Student: The target is a DUF2922 domain-containing protein from Megasphaera.

Target sequence: MNKITSTLQIALATETGKCVRYSLKKPKNDLTKQAVEEGVKTLLEAKIFAVDGHDLMTLKEAIMVRRTVEPIA

Starting binder: SEEDKEERAIQAILIAAQLPVQILANNKGVNAKKAKKFGMKLLDEGVEEYPDSKKLKKNSKKIKKAFDKVVKKKEKGGDDDDEIDIDFDFDEDD

Modelled complex:
Amino acid sequence: MNKITSTLQIALATETGKCVRYSLKKPKNDLTKQAVEEGVKTLLEAKIFAVDGHDLMTLKEAIMVRRTVEPIA
Amino acid sequence: SEEDKEERAIQAILIAAQLPVQILANNKGVNAKKAKKFGMKLLDEGVEEYPDSKKLKKNSKKIKKAFDKVVKKKEKGGDDDDEIDIDFDFDEDD
Repeated sequence: MNKITSTLQIALATETGKCVRYSLKKPKNDLTKQAVEEGVKTLLEAKIFAVDGHDLMTLKEAIMVRRTVEPIA
Repeated sequence: SEEDKEERAIQAILIAAQLPVQILANNKGVNAKKAKKFGMKLLDEGVEEYPDSKKLKKNSKKIKKAFDKVVKKKEKGGDDDDEIDIDFDFDEDD
């Protein structure tokens, strides 16, 4: 029985260029880049999220990671 | 189309509200009260805008519970060793 899991990984960067990556589980299969960009933009514009004292400012990367687990027959 | 625009907006809301939970869980310098207020407000406004979306309502409840859980851990001075599971995939929308 094959098991497939999906994770949306979002990499954000501070003004100093420090990059941090967060994982969101079970993204919808038809998730668009526009939805990700719009959601992240809303979050970054709030300017209440800082890492090492510097606000997260930039969306560096958004990727869909699919993991497939197959039993060895 | 208007249906695609609505779905995109709902997904954007859920992403914007889930990220603060993960940021709080993984970063010590984030103001938990402000992050929770931001996420809760965004979810409440989203549900008001799209009251017929069962997907948004269901996931809003999940995210709110996750906020309470992560804020509680921050108040105790806990580490980031627990992962907060939130599904924003809408298994129940079909």

All structures and binding effects discussed here come from computation, not from experiment.

The first round makes Lys34Arg/Glu83Lys in the binder. Lys34, in helix 2, rests against target Ile48, and loop residue Glu83 forms a salt bridge with target Lys25. What happens?

Tutor: Predicted binding is essentially unchanged, so the starting design remains the running best. Arg34 still meets Ile48, while Lys83 has no lasting target contact. That salt bridge appears dispensable.

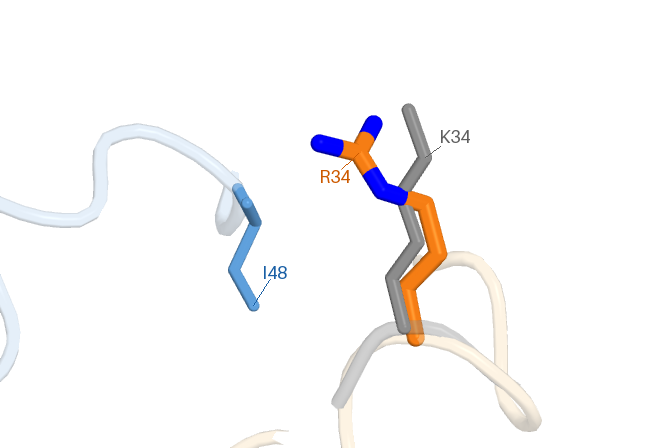
Lys34Arg beside target Ile48, with the old side chain gray, the new one orange and target residues blue. These views use one predicted model apiece and draw its polar contacts as dashes; only those that persist from model to model count as bonds in the text.

Student: What about Pro20Ala/Glu92Trp? Pro20, in helix 1, touches target Leu43 and Phe49. Glu92, in the loop that forms the binder's tail, has no stable partner.

Tutor: The design ranks higher and becomes the running best. Ala20 keeps only Phe49, while Trp92 lies against target Pro27 and Lys28 and hydrogen-bonds to the Lys26 backbone. The broad ring may anchor the tail, and removing proline may relax the helix, but their effects cannot be separated here.

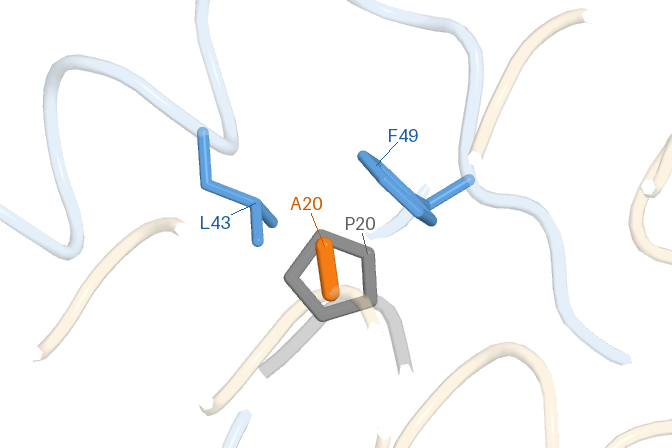
Pro20Ala with target Leu43 and Phe49.

Student: With those carried forward, next is Ala35Ser/Asp85Ser. Ala35, in helix 2, contacts target Phe49, and Asp85 in the tail pairs with target Lys25.

Tutor: The ranking hardly moves, and neither is kept. Ser35, still small, stays against Phe49. Ser85 lets go of the target, but binder Asp87 switches from target Lys26 to Lys25, so the tail's acidic residues may stand in for one another.

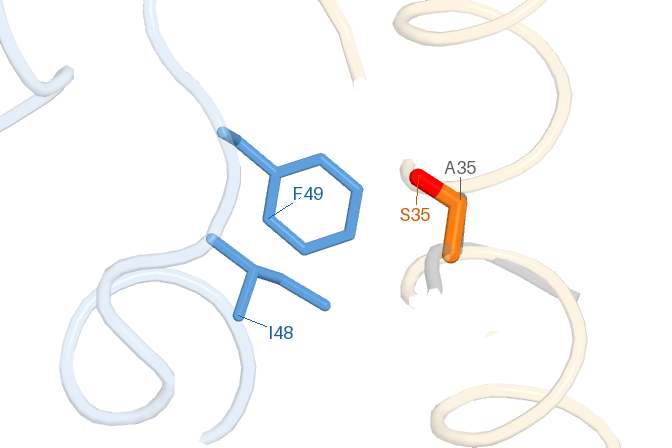
Ala35Ser near target Ile48 and Phe49.

Student: And Arg8Thr/Leu42Lys? In helix 1, Arg8 touches target Gln34 and Ala35 and hydrogen-bonds to Gln34. Leu42, in helix 2, only grazes target Thr42.

Tutor: Predicted affinity stays about level, so the running best stands. Thr8 touches the same residues without the hydrogen bond, and Lys42 leans on target Thr42. Neither position seems to require its original side chain.

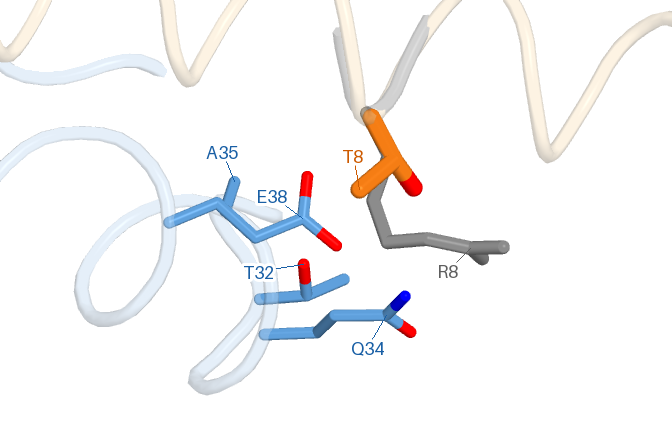
Arg8Thr with target Thr32, Gln34, Ala35 and Glu38.

Student: Then Asn31Asp/Asp85Val. Loop residue Asn31 has no persistent target contact, and Asp85 has its salt bridge to target Lys25.

Tutor: The modelled interaction is much the same, and the pair is set aside. Neither new residue engages the target. Asp85 has now been replaced twice without apparent cost, perhaps because an exposed salt bridge gains little over contact with water.

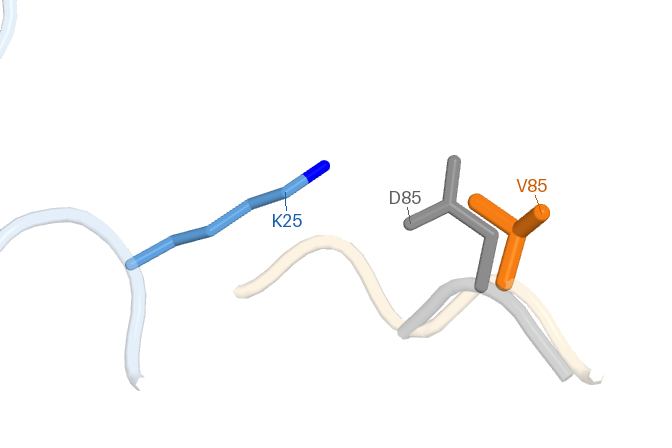
Asp85Val beside target Lys25.

Student: How does Leu42Phe/Asp89Asn fare? Leu42 is just brushing target Thr42, and Asp89 in the tail forms a salt bridge with target Lys26.

Tutor: Predicted binding is reduced, so both are dropped. Phe42 packs against target Thr42, Asn89 offers Lys26 a neutral hydrogen bond, and binder Phe88 loses its backbone hydrogen bond to Lys26. A looser tail or an awkwardly fitting ring could be responsible.

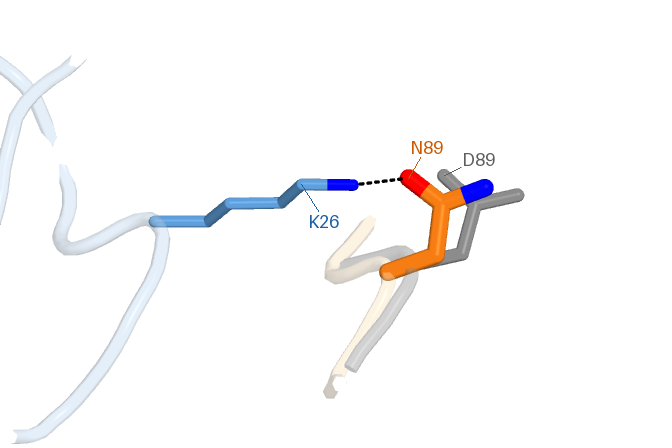
Asp89Asn beside target Lys26.

Student: Next comes Gln11Asp/Val30Leu. Gln11, in helix 1, touches target Lys28, Leu31 and Ala35. Val30, in the loop after that helix, touches target Phe49.

Tutor: The modelled interface improves, giving a new running best. Asp11 gives up Ala35 but adds a salt bridge to Lys28, and Leu30 reaches both Phe49 and Ala50. Binder Asn26 gains contact with target Tyr22, and binder Asn27 bonds to the Ala50 backbone, although Asp89 loses its salt bridge. Charge pairing and a longer hydrophobic side chain are both plausible contributors.

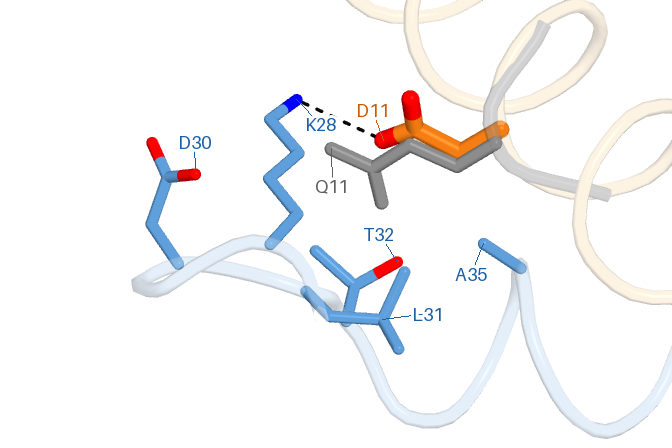
Gln11Asp with target Lys28, Asp30, Leu31, Thr32 and Ala35.

Student: Building on that, what about Ala12Pro/Ala20Val? Both are in helix 1, Ala12 against target Ala35 and Glu38, and Ala20 against target Phe49.

Tutor: This ranks lower and is discarded. Pro12 keeps the same partners and Val20 adds target Leu43, but binder Arg8, Gln18 and Leu19 all lose contacts. Proline lacks the backbone hydrogen that a helix uses, and valine is a poorer helix former than alanine, so either may disturb helix 1.

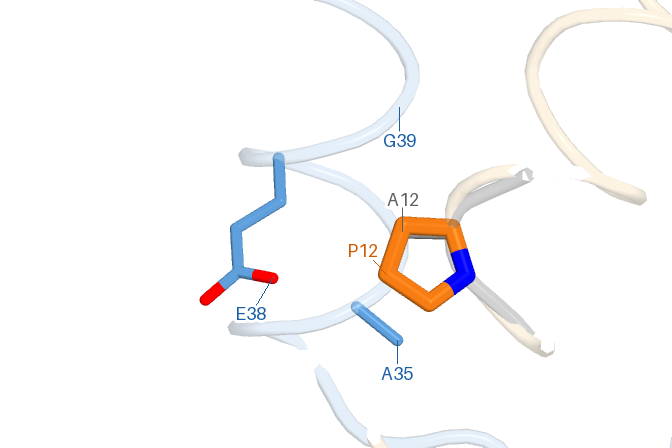
Ala12Pro with target Ala35, Glu38 and Gly39.

Student: And Ala12Leu/Gln22Tyr? Ala12 again faces target Ala35 and Glu38, while Gln22, further along helix 1, lies on target strand residues Tyr22 and Leu24.

Tutor: Predicted affinity decreases sharply, and the running best stays. Leu12 retains only Glu38. The new tyrosine shifts onto target Ser23, Leu24 and Lys25, bonding to the Lys25 backbone. Binder Glu7 loses its salt bridge to target Lys28, and Asp11 and Gln18 lose packing. The added bulk probably displaces the helix, though either substitution could do that.

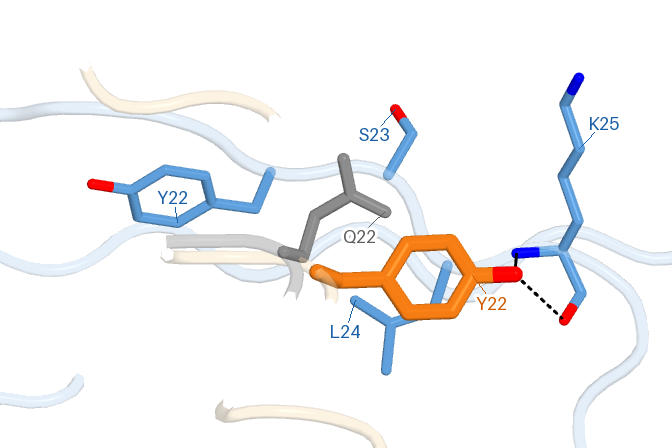
Gln22Tyr with target Tyr22, Ser23, Leu24 and Lys25.

Student: What of Ile15Leu/Lys55Gln? Ile15, in helix 1, contacts target Leu31. Lys55, in helix 3, sits close to the like charge of target Lys28.

Tutor: There is no real change in rank, so neither is adopted. Leu15 trades Leu31 for target Ile10 and Val36, staying in hydrophobic company, and Gln55 only skims Lys28. Removing the repulsion brings no evident benefit in this pairing.

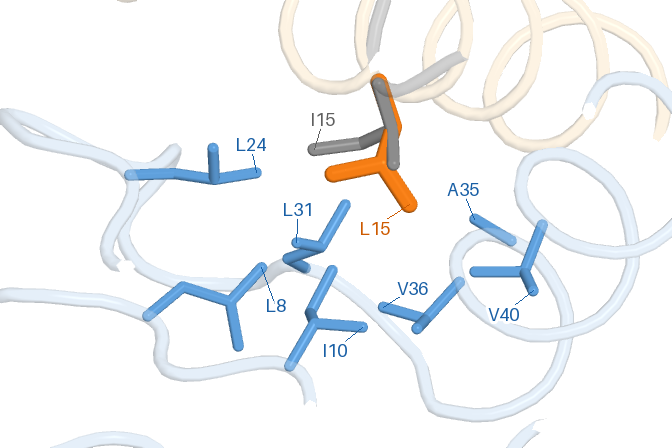
Ile15Leu among target Leu8, Ile10, Leu24, Leu31, Ala35, Val36 and Val40.

Student: Then Ile15Glu/Ala35Ser, where Ile15 touches target Leu31 and Ala35 touches target Phe49?

Tutor: The modelled interaction gets much weaker, and the pair is rejected. Both new residues keep those partners, but binder Asp11 slips off target Lys28, and binder Gln22 and Asn26 leave target Tyr22. Since Ala35Ser was tolerated earlier, Glu15 is the likelier cause: a charge in hydrophobic surroundings gives up water with little in return.

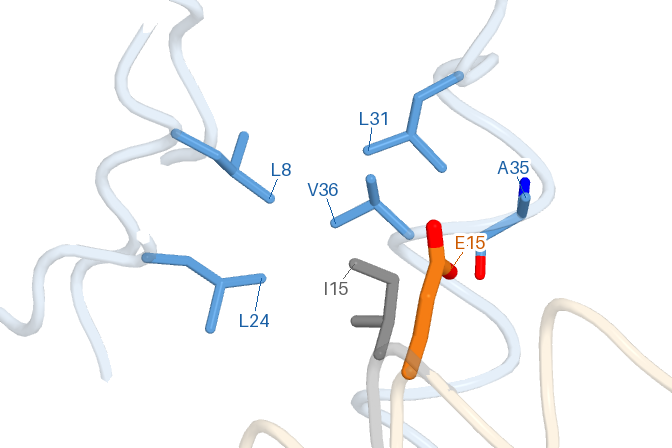
Ile15Glu among target Leu8, Leu24, Leu31, Ala35 and Val36.

Student: Next is Ala16Val/Asn27Arg. Ala16, in helix 1, lies over target Gly39. Loop residue Asn27 packs against target Tyr22 and hydrogen-bonds to it and to the Ala50 backbone.

Tutor: The modelled interface deteriorates, so neither stays. Val16 adds target Leu43, but Arg27 finds no steady partner. Binder Ile23 also loses target Leu56, and binder Leu30 loses Ala50. Asparagine's short amide seems well sized to link Tyr22 and Ala50, though crowding by valine may contribute too.

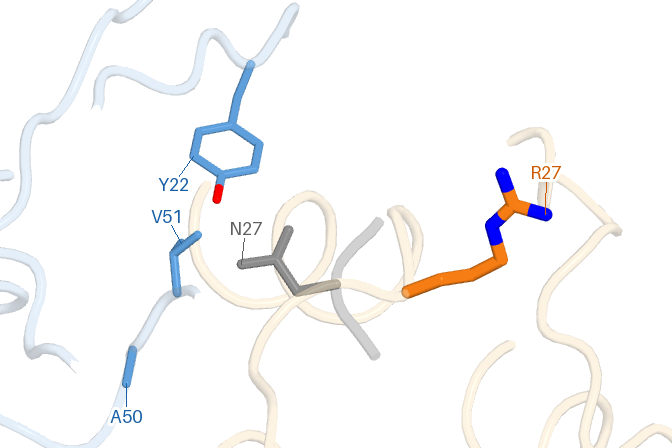
Asn27Arg with target Tyr22, Ala50 and Val51.

Student: What about Phe38Leu/Phe90Pro? Phe38, in helix 2, covers target Thr42, Leu43, Ala46, Ile48 and Phe49. Phe90, in the tail, lightly brushes target Lys25 and Lys26.

Tutor: Predicted affinity decreases, leaving the running best in place. Leu38 misses Thr42, Pro90 settles against Lys26, and binder Gln18, Leu19 and Ala20 lose contacts. Leucine may fill this hydrophobic patch less well than a ring, or proline may constrain the tail unfavorably.

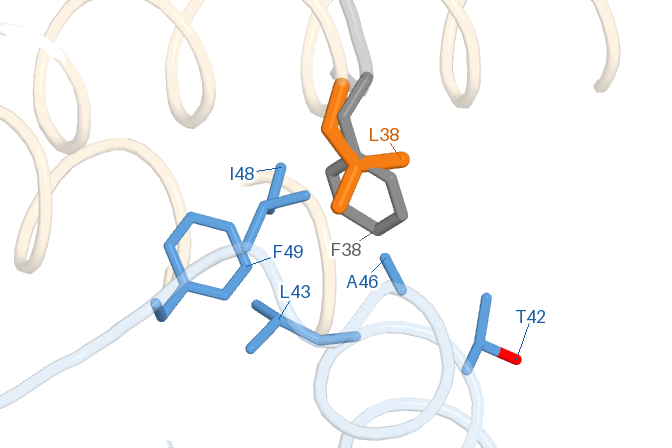
Phe38Leu with target Thr42, Leu43, Ala46, Ile48 and Phe49.

Student: And Gln18Leu/Leu19Tyr, both in helix 1? Gln18 touches target Leu24 and hydrogen-bonds to the Lys25 backbone. Leu19 nestles among target Ile10, Tyr22, Leu24 and Leu43.

Tutor: That design ranks lower and is not kept. Leu18 retains Leu24 but cannot make the side-chain hydrogen bond. Tyr19 leaves Leu43, adds target Leu8 and Ser23, and bonds to the Leu8 backbone. Binder Gln22, Asn26 and Asn27 lose contacts, suggesting that the ring may fit only at its neighbors' expense.

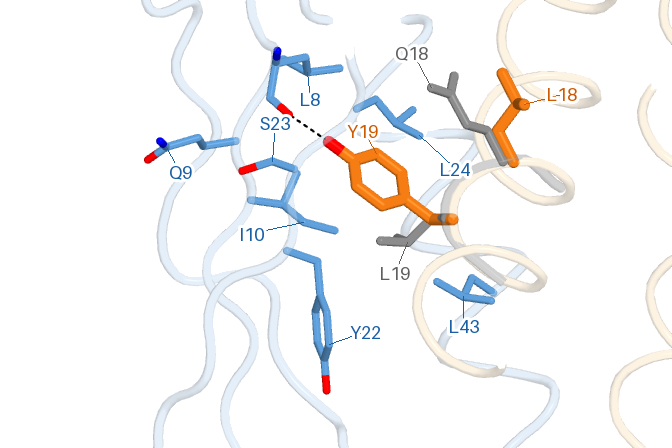
Gln18Leu/Leu19Tyr with target Leu8, Gln9, Ile10, Tyr22, Ser23, Leu24 and Leu43.

Student: Then Gln22Phe/Trp92Glu. Gln22 rests on target Tyr22 and Leu24, while Trp92 lies against target Pro27 and Lys28 and bonds to the Lys26 backbone.

Tutor: Predicted binding is reduced, and both are discarded. Phe22 moves from target Tyr22 toward Ser23, keeping Leu24, and Glu92 detaches from the target. Binder Gln18, Leu19 and Asn26 lose contacts as well. This fits tryptophan being an anchor, but both aromatics tried at binder position 22 came with a decline, so the cause remains ambiguous.

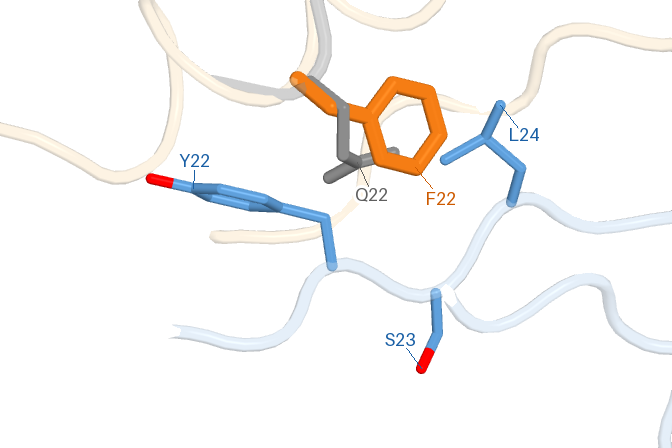
Gln22Phe with target Tyr22, Ser23 and Leu24.

Student: How about Arg8Thr/Leu19Glu? Arg8 now touches and hydrogen-bonds to target Gln34, and Leu19 sits among target Ile10, Tyr22, Leu24 and Leu43.

Tutor: It ranks about the same, so the running best holds. Thr8 contacts target Gln34 and Ala35, and Glu19 keeps all of leucine's partners except Leu24. The contacts do not explain why a charge is tolerated here. Alongside the tyrosine result, it hints that size matters more than polarity at this position.

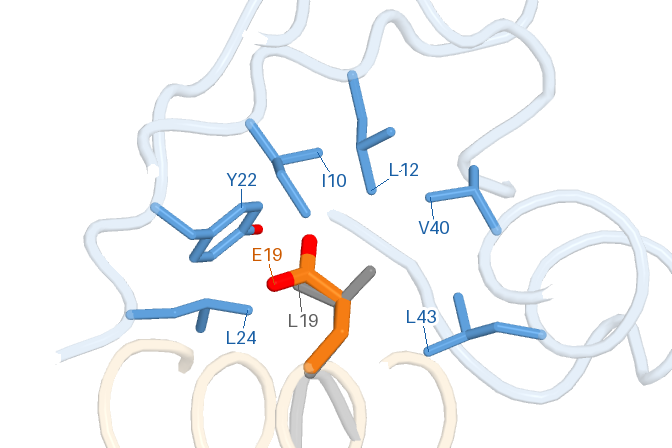
Leu19Glu among target Ile10, Leu12, Tyr22, Leu24, Val40 and Leu43.

Student: And Arg8Thr/Phe90Met? Arg8 has that same hold on target Gln34, and Phe90 only grazes target Lys25 and Lys26.

Tutor: Predicted affinity increases, making this the running best. Thr8 again meets target Gln34 and Ala35, Met90 scarcely reaches Lys26, and binder Phe88 loses its backbone hydrogen bond. These contacts offer no clear reason for the gain. Arg8Thr appeared in two neutral rounds, which points toward Met90, but neither substitution was tried alone.

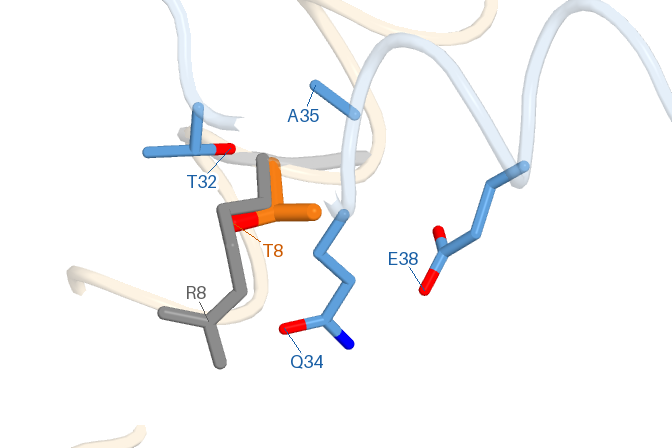
Arg8Thr with target Thr32, Gln34, Ala35 and Glu38.

Student: From there, what about Glu3Ala/Lys61Arg? Glu3 in helix 1 and Lys61 in helix 3 both lack steady target contacts.

Tutor: Predicted binding is effectively unchanged, and neither is retained. Ala3 and Arg61 also stay clear of the target, which probably explains the indifference.

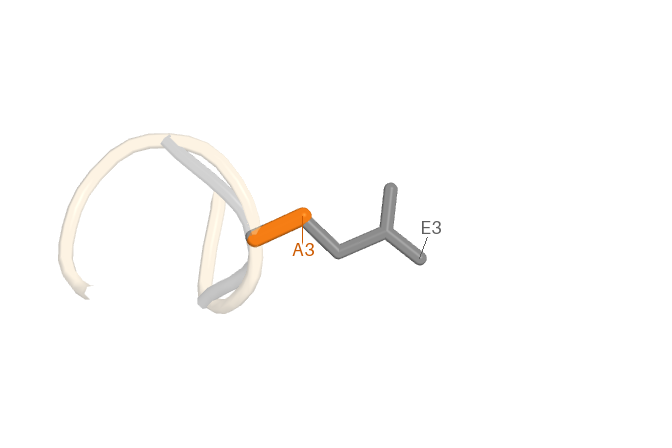
Glu3Ala, with no target residue close enough to be drawn.

Student: Which design comes out best overall?

Tutor: The one carrying Arg8Thr/Gln11Asp/Pro20Ala/Val30Leu/Phe90Met/Glu92Trp. It ranks far higher than the start, and its interface is predicted with confidence.

Final binder: SEEDKEETAIDAILIAAQLAVQILANNKGLNAKKAKKFGMKLLDEGVEEYPDSKKLKKNSKKIKKAFDKVVKKKEKGGDDDDEIDIDFDMDWDD

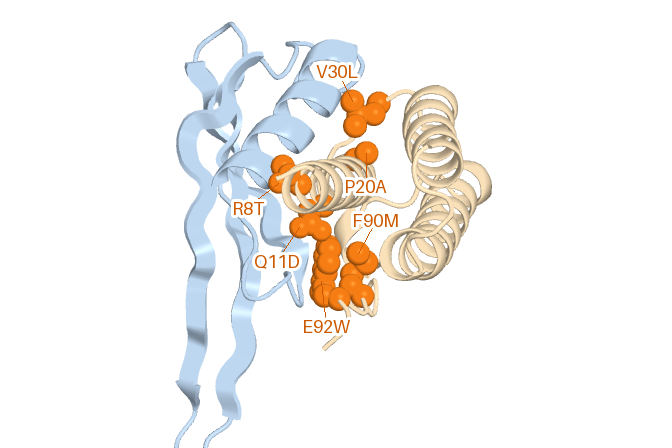
The final complex, with the target pale blue, the binder pale orange and the side chains that differ from the start as orange spheres.

Student: So what does this target want from a binder?

Tutor: The predictions favor an undistorted helix lying along the target's helix and strand, though paired substitutions make each preference an inference. On the binder, that means small alanines at 12, 16 and 20, isoleucine or leucine at 15, and a medium-sized side chain at 19. Ile23, Leu30 and Phe38 supply hydrophobic cover around target Phe49, while the amides of Gln22 and Asn27 suit the area around target Tyr22. Near target Lys28, the favored design has acidic residues at 7 and 11 and tryptophan at 92. It also has Thr8 and Met90, for reasons that remain unclear.

The predictions argue against proline or bulk at binder position 12, a negative charge at 15, aromatic rings at 19 or 22, and replacing Asn27 with arginine or Phe38 with leucine. The tail's salt bridges to target Lys25 appear optional, and extra contacts seem to help little when neighboring residues lose theirs.